# Antibody Fv variants against a Fibrobacter DUF4258 domain-containing protein

Target sequence: MNIKISEHAKQRMDERGVSEEQVRNFFDSNEPISYWKISDFDNSVILVDTVFDGCKFRLVYNALTDTLITLFPRR

Starting Fv, with VH and VL each numbered sequentially: VH: QITLKESGPTLVKPTQTLTLTCTVSGFERSKAAIHWIRQPPGKALEWLGVILRNGVLFYNAAFMSRLTITKDNSKNQVVLTMNNMDPVDTATYYCARFSVYVQGIDYWGQGTLVTVSS VL: DIQMTQSPSSLSASVGDRVTITCKASQDIRDFLAWYQQKPGKAPKLLIYDTYHRHTGVPDRFSGSGYGTDFTFTISSLQPEDIATYFCQQQYQRPRTFGQGTKLEIK

Predicted starting complex, target first:
């Protein structure tokens, strides 16, 4: 899956030590996700709860444009 | 500076139609979702509905039969229309921005008090 | 609709005190909860989103915790400018619903 990563998402990834390779590997694999829902922003934007390297994250993803908009850690 | 401002009449008679305009500045309306929320005096906030970034609408079912939200992107405006106003609809009306980056309503207008009375 | 119930409805505390407000959802909302501050005559201001995350510019004395149905908002050391009403909002499902609020006063 050839996804785009926004500048905002790249900044958040750098802050959290998440590489573009890790993100692309997640989208290229059928890794289980713990939850997802449609955002109140745009109904093509979905929130995806997942794990990178043992850390919980929420991804903000536009399924129409194949773009990772941002991500933030979960507890 | 990110701002939202509600404008329209402050006094409406029962059965009349309320029309409020939300004018936004410091961001493009077409890049945000805009919510309408009201607060009756001394009571909890009530969510009325939302126009998403792509123009899709969702209304609170409690108001859905009387409520219309429209947009005018060229004026950076969102318009709320509520038919058949009743004194129980007296409230401060807010428009507010939902941010894709914080997944929350991050900026609210100052609000406008609308009084419904004879 | 998901009902949000806050407690207490009001409280009075001294500068420097630790203040705790709770919010209970009528059904599981996972961690889709926000906290707002509203000062008299002003619009609400977002403090906390997704239960844990402070909005930009919000002092670190404000924090949130919880999951499922039981949520807590904490001010670690109360300041004079924190006089306001605080309320929670669930963002799990539509319609979005709000708690009735907690009015906070300084002794």
């Amino acid at each position: 899956m050839n996804i785009k990563i926004s500048e905002h998402a790249k900044q958040r990834m750098d802050e959290r030590g998440v590489s573009e390779e890790q993100v692309r590997n997640f989208f290229d694999s059928n890794e289980p996700i713990s939850y997802w829902k449609i955002s109140d922003f745009d109904n093509s934007v979905i929130l995806v709860d997942t794990v990178f390297d043992g850390c919980k994250f929420r991804l903000v993803y536009n399924a129409l444009t194949d773009t990772l908009i941002t991500l933030f850690p979960r507890r | 500076q990110i701002t939202l401002k509600e404008s329209g009449p402050t006094l409406v008679k029962p059965t009349q139609t309320l029309t409020l305009t939300c004018t936004v500045s410091g961001f493009e309306r077409s890049k945000a979702a805009i919510h309408w929320i009201r607060q009756p005096p001394g009571k909890a906030l009530e969510w009325l509905g939302v126009i998403l970034r792509n123009g899709v609408l969702f209304y609170n079912a409690a108001f859905m039969s009387r409520l219309t939200i429209t947009k005018d992107n060229s004026k950076n405006q969102v318009v709320l229309t509520m038919n058949n106003m009743d004194p129980v609809d007296t409230a401060t009306y807010y428009c507010a921005r939902f941010s894709v980056y914080v997944q929350g309503i991050d900026y609210w207008g100052q609000g406008t008090l609308v009084t419904v009375s004879s | 609709d998901i009902q949000m119930t806050q407690s207490p409805s009001s409280l009075s505390a001294s500068v420097g005190d630790r203040v705790t407000i709770t919010c209970k959802a009528s059904q599981d909302i996972r961690d889709f909860l926000a906290w707002y501050q509203q000062k008299p005559g002003k619009a609400p201001k977002l403090l906390i989103y997704d239960t844990y995350h402070r909005h930009t510019g919000v002092p670190d004395r404000f924090s949130g915790s919880g999951y499922g149905t039981d949520f807590t908002f904490t001010i670690s050391s109360l300041q004079p400018e924190d006089i306001a009403t605080y309320f929670c909002q669930q963002q799990y499902q539509r319609p979005r619903t709000f708690g009735q609020g907690t009015k906070l006063e300084i002794k």

All structures and binding outcomes here are computed predictions, not measurements.

## Step 1: VL F32A and H53W

Problem: How does the starting design, the first parent, respond to VL F to A at position 32 and H to W at position 53?

Solution: Computed binding drops sharply, so the parent stays. VL F32 lies against target Y35, K37 and R58, while VL H53 touches target F72 and hydrogen-bonds to the P73 backbone. The variant cannot be placed reliably. Lost aromatic packing, crowding by tryptophan or both could be responsible.

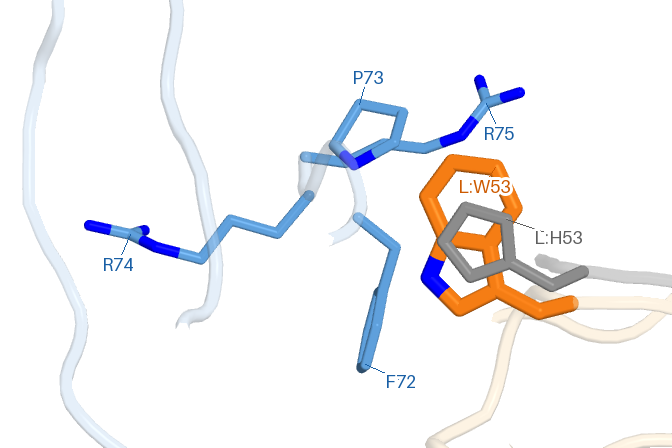
VL H53W near target F72, P73, R74 and R75, with the old side chain gray, the new one orange and target residues blue. These views use one predicted model apiece and draw its polar contacts as dashes; the text follows the consensus of the predictions, so the two can differ.

## Step 2: VH N54D

Problem: What does N to D at position 54 do in VH CDR-H2?

Solution: Predicted binding is essentially unchanged, and the parent is kept. Asparagine hydrogen-bonds to target D42 and N43. Aspartate bonds to the N43 backbone but brings a negative charge beside D42, apparently at little net cost.

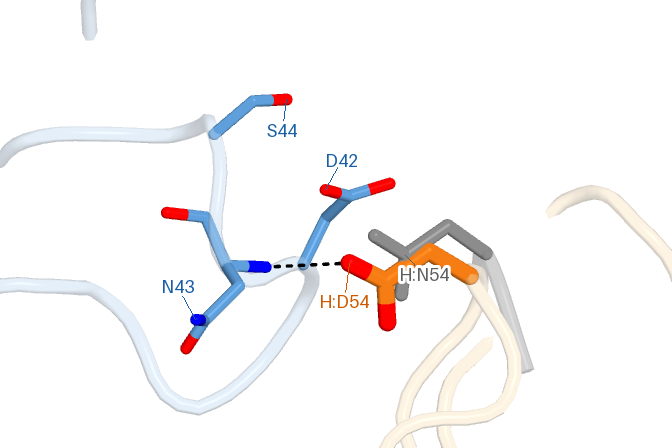
VH N54D beside target D42, N43 and S44.

## Step 3: VH Y101H

Problem: How does Y to H at position 101 fare in VH CDR-H3?

Solution: The variant is predicted to bind worse and is set aside. Tyrosine spans target H8 and I69, whereas histidine reaches only H8. The smaller ring probably gives up useful hydrophobic contact.

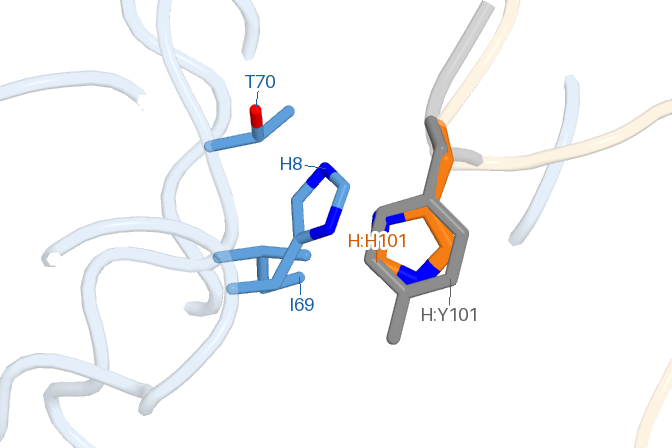
VH Y101H with target H8, I69 and T70.

## Step 4: VH L52F and VL D31S

Problem: What follows from VH L to F at position 52 with VL D to S at position 31?

Solution: Predicted binding is reduced, and neither mutation is kept. VH residue 52 shifts from target D40, F41 and D42 to F41, D42 and N43. Nearby contacts rearrange, and VH R53 loses its backbone hydrogen bond to F41. VL S31 offers target R58 a hydrogen bond in place of a salt bridge. Either change could explain the decline.

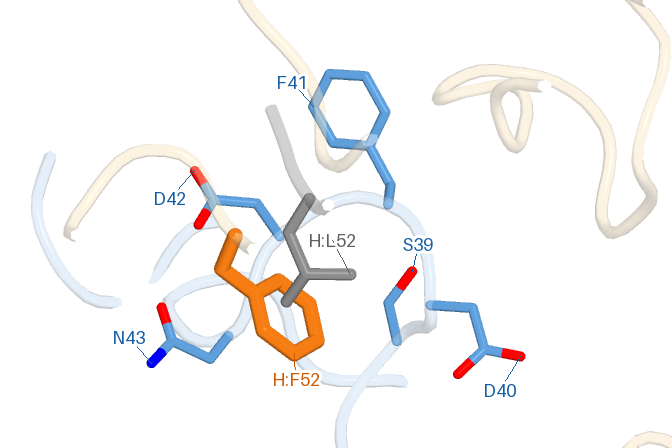
VH L52F along the target loop from S39 to N43.

## Step 5: VH V100W

Problem: What is the effect of V to W at position 100 in VH CDR-H3?

Solution: It is predicted to destabilize the complex severely, so valine stays. Valine nestles against target F41 and I69. The variant yields no trustworthy model, but tryptophan is plausibly too large for this hydrophobic spot.

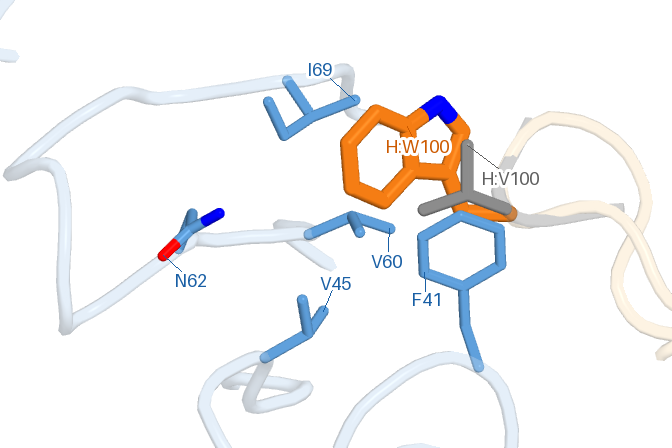
VH V100W among target F41, V45, V60, N62 and I69.

## Step 6: VH L52K

Problem: How does L to K at position 52 fare in VH CDR-H2?

Solution: Computed binding goes up, and this variant becomes the parent. Lysine keeps leucine's contacts with target D40, F41 and D42 and adds hydrogen bonds to N43 and the S39 backbone. Its hydrocarbon stem seems to stand in for leucine while its charged tip suits this acidic, polar loop.

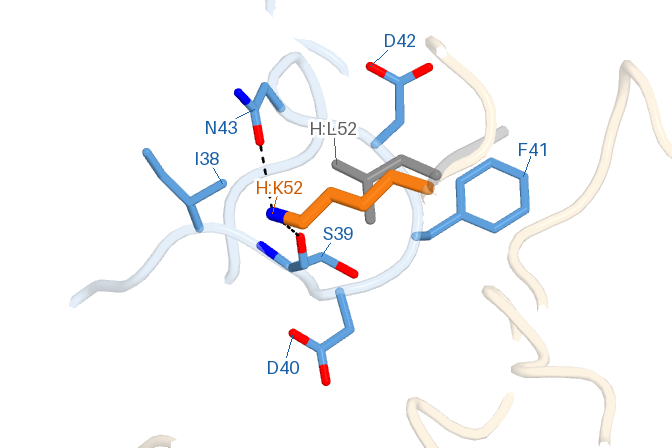
VH L52K alongside target residues I38 to N43.

## Step 7: VH V56K

Problem: What does V to K at position 56 do in the same VH loop?

Solution: Computed binding goes down, and the parent stands. Valine only grazes target N43, while lysine rests against it. That added contact does not explain the loss.

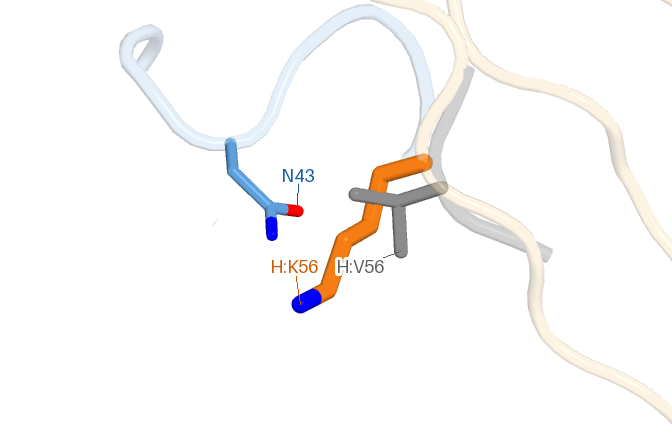
VH V56K next to target N43.

## Step 8: VH V100T

Problem: What happens with V to T at position 100 in VH CDR-H3?

Solution: Predicted binding is greatly reduced, so valine is retained. No dependable bound structure emerges. Threonine is about the size of valine, which suggests that its hydroxyl is unwelcome against nonpolar target F41 and I69.

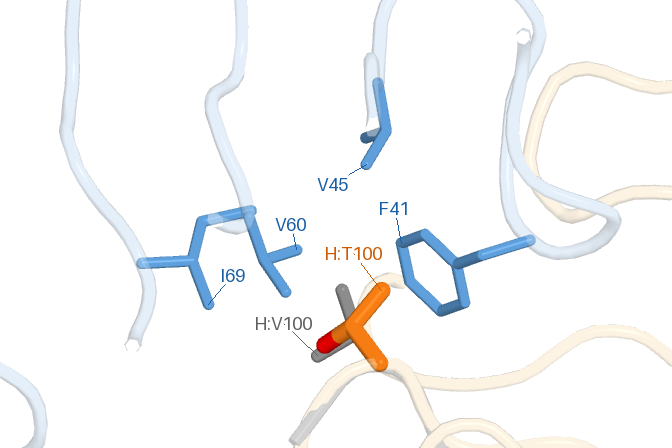
VH V100T among target F41, V45, V60 and I69.

## Step 9: VH V102T and VL R96Q

Problem: How do VH V to T at position 102 and VL R to Q at position 96 act together?

Solution: The pair is predicted to destabilize the complex and is dropped. VL Q96 removes a like charge near target K37 but trades the salt bridge with D40 for a hydrogen bond. VH T102 loses valine's faint touch on target F72, and neighboring VH Q103 leaves target V60 and F72. The lost salt bridge and packing may both matter.

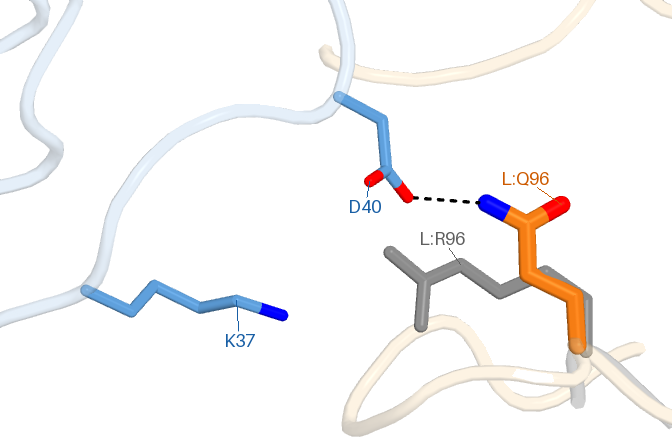
VL R96Q with target K37 and D40.

## Step 10: VH N54D and VL Y92G

Problem: What follows from VH N to D at position 54 with VL Y to G at position 92?

Solution: Predicted binding is improved, and both mutations enter the parent. VH N54 only brushes target D42 in this background. D54 settles against it despite their like charges and hydrogen-bonds to the target N43 backbone, while VH V56 closes onto N43. VL G92 gives up tyrosine's contact with target Y35. A closer CDR-H2 fit may help, but neither mutation can be credited alone.

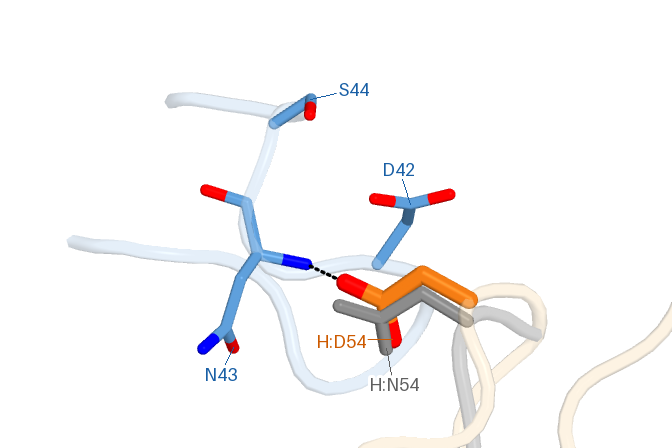
VH N54D near target D42, N43 and S44.

## Step 11: VH D54N and V56I

Problem: How does the parent respond to VH D to N at position 54 and V to I at position 56?

Solution: Computed binding falls steeply, so the parent stays. VH N54 still touches target D42 but lacks the bond to the N43 backbone. Isoleucine, like valine, lies against N43. The lost bond may matter more than step 2 would suggest, or position 56 may tolerate larger side chains poorly, consistent with step 7.

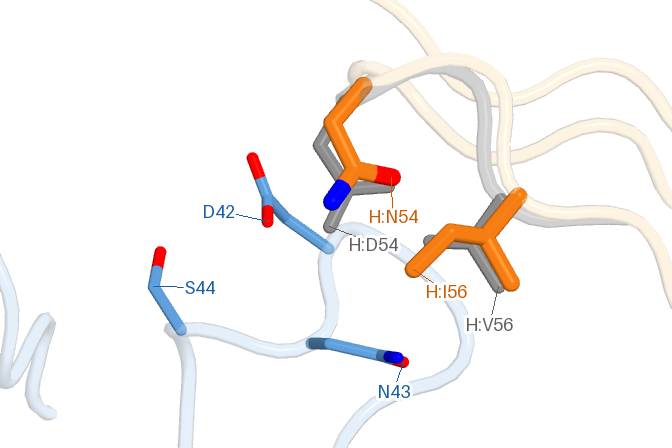
VH D54N and V56I with target D42, N43 and S44.

## Step 12: VH K31M

Problem: What does K to M at position 31 do in VH CDR-H1?

Solution: Computed binding holds about level, and lysine remains. Both side chains merely skim target F41, so this position probably contributes little.

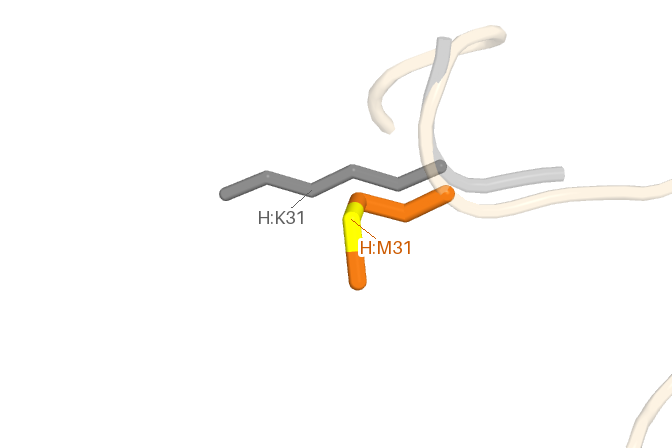
VH K31M, with no target residue close enough to draw.

## Step 13: VL R30E and Y52D

Problem: What happens with VL R to E at position 30 and Y to D at position 52?

Solution: This variant is predicted to bind worse and is not kept. VL E30 gains a hydrogen bond to target Y35 but puts a negative charge by D49, arginine's former salt-bridge partner. VL D52 swaps tyrosine's packing against target R75 for a salt bridge. Repulsion at D49 or the lost ring may outweigh the new bonds.

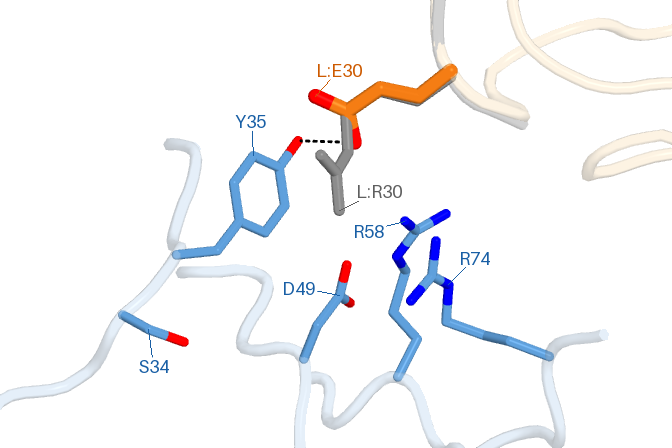
VL R30E near target S34, Y35, D49, R58 and R74.

## Step 14: VH D54P and VL D31N

Problem: How do VH D to P at position 54 and VL D to N at position 31 act together?

Solution: They are predicted to destabilize the complex greatly, and the parent stands. In the parent, VH D54 bonds to the target N43 backbone and VL D31 pairs with target R58. Proline may distort CDR-H2, and asparagine cannot form a salt bridge, but the variant's placement is too uncertain to support either explanation.

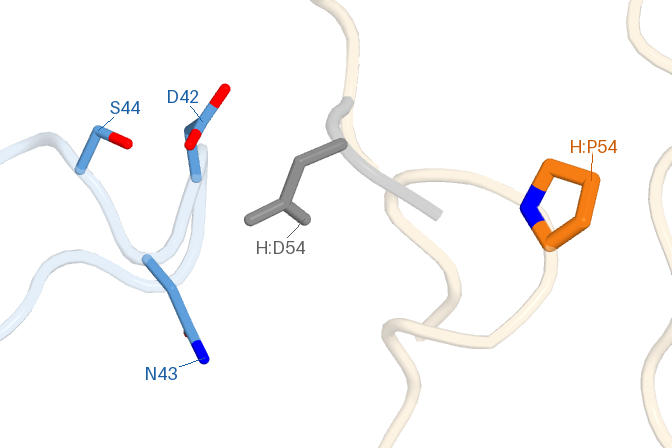
VH D54P, laid onto the parent's pose, near target D42, N43 and S44.

## Step 15: VH F98D

Problem: What is the effect of F to D at position 98 in VH CDR-H3?

Solution: Predicted binding is much reduced, so phenylalanine stays. Its ring presses against target D40 and F41, which aspartate hardly reaches. VH Q103 also loses its hydrogen bond to target S39. A short acid probably leaves a gap and is a poor neighbor for D40.

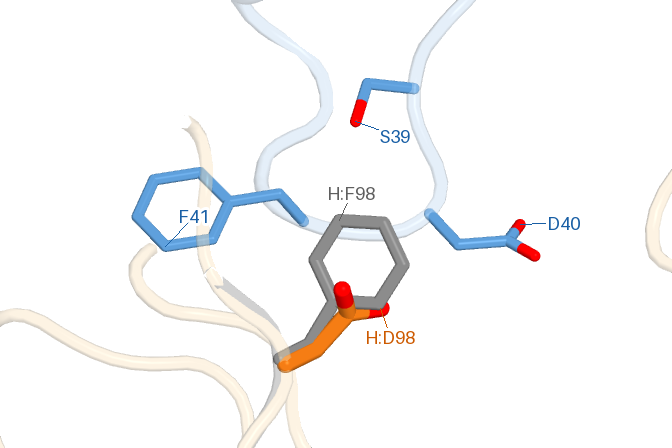
VH F98D with target S39, D40 and F41.

## Step 16: VH R29L and G104A

Problem: What follows from VH R to L at position 29 and G to A at position 104?

Solution: The variant is predicted to bind better and becomes the parent. Neither position makes lasting contact with the target before or after, so contacts do not explain the gain. An effect on the shape of CDR-H1 or CDR-H3 is possible.

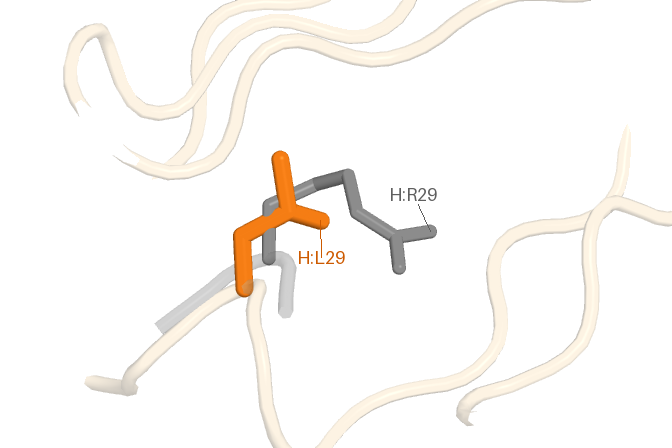
VH R29L, with no target residue near enough to show.

## The resulting design

The best design carries VH R29L, L52K, N54D and G104A with VL Y92G, and is predicted to bind far better than the start.

Final sequence: VH: QITLKESGPTLVKPTQTLTLTCTVSGFELSKAAIHWIRQPPGKALEWLGVIKRDGVLFYNAAFMSRLTITKDNSKNQVVLTMNNMDPVDTATYYCARFSVYVQAIDYWGQGTLVTVSS VL: DIQMTQSPSSLSASVGDRVTITCKASQDIRDFLAWYQQKPGKAPKLLIYDTYHRHTGVPDRFSGSGYGTDFTFTISSLQPEDIATYFCQQQGQRPRTFGQGTKLEIK

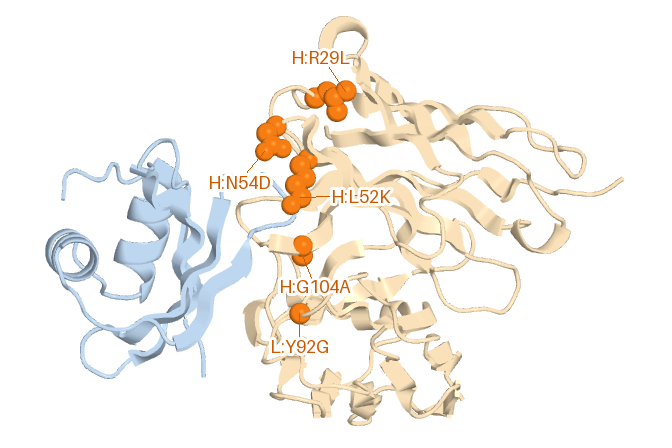
The whole final complex, with the target pale blue, the binder pale orange and side chains that differ from the start as orange spheres.

## What this target wants from a binder

The predictions favor a close fit around the target loop from S39 to N43. That means an aromatic ring at VH 98, a small nonpolar valine at VH 100 and a hydrogen-bonding lysine at VH 52, the only mutation that raises computed binding when tested alone. Tyrosine at VH 101 extends the contact to target H8 and I69. Aspartate at VH 54 with valine at VH 56 is favored, though the evidence for aspartate comes from paired mutations.

In VL, the favored designs keep R30, D31 and R96 opposite target D49, R58 and D40, respectively, along with the rings of VL F32 and H53. These too are tested only in pairs.

The predictions argue against bulk or polarity at VH 100, an acid at VH 98, histidine at VH 101, lysine at VH 56, and combinations that break the VL salt bridges.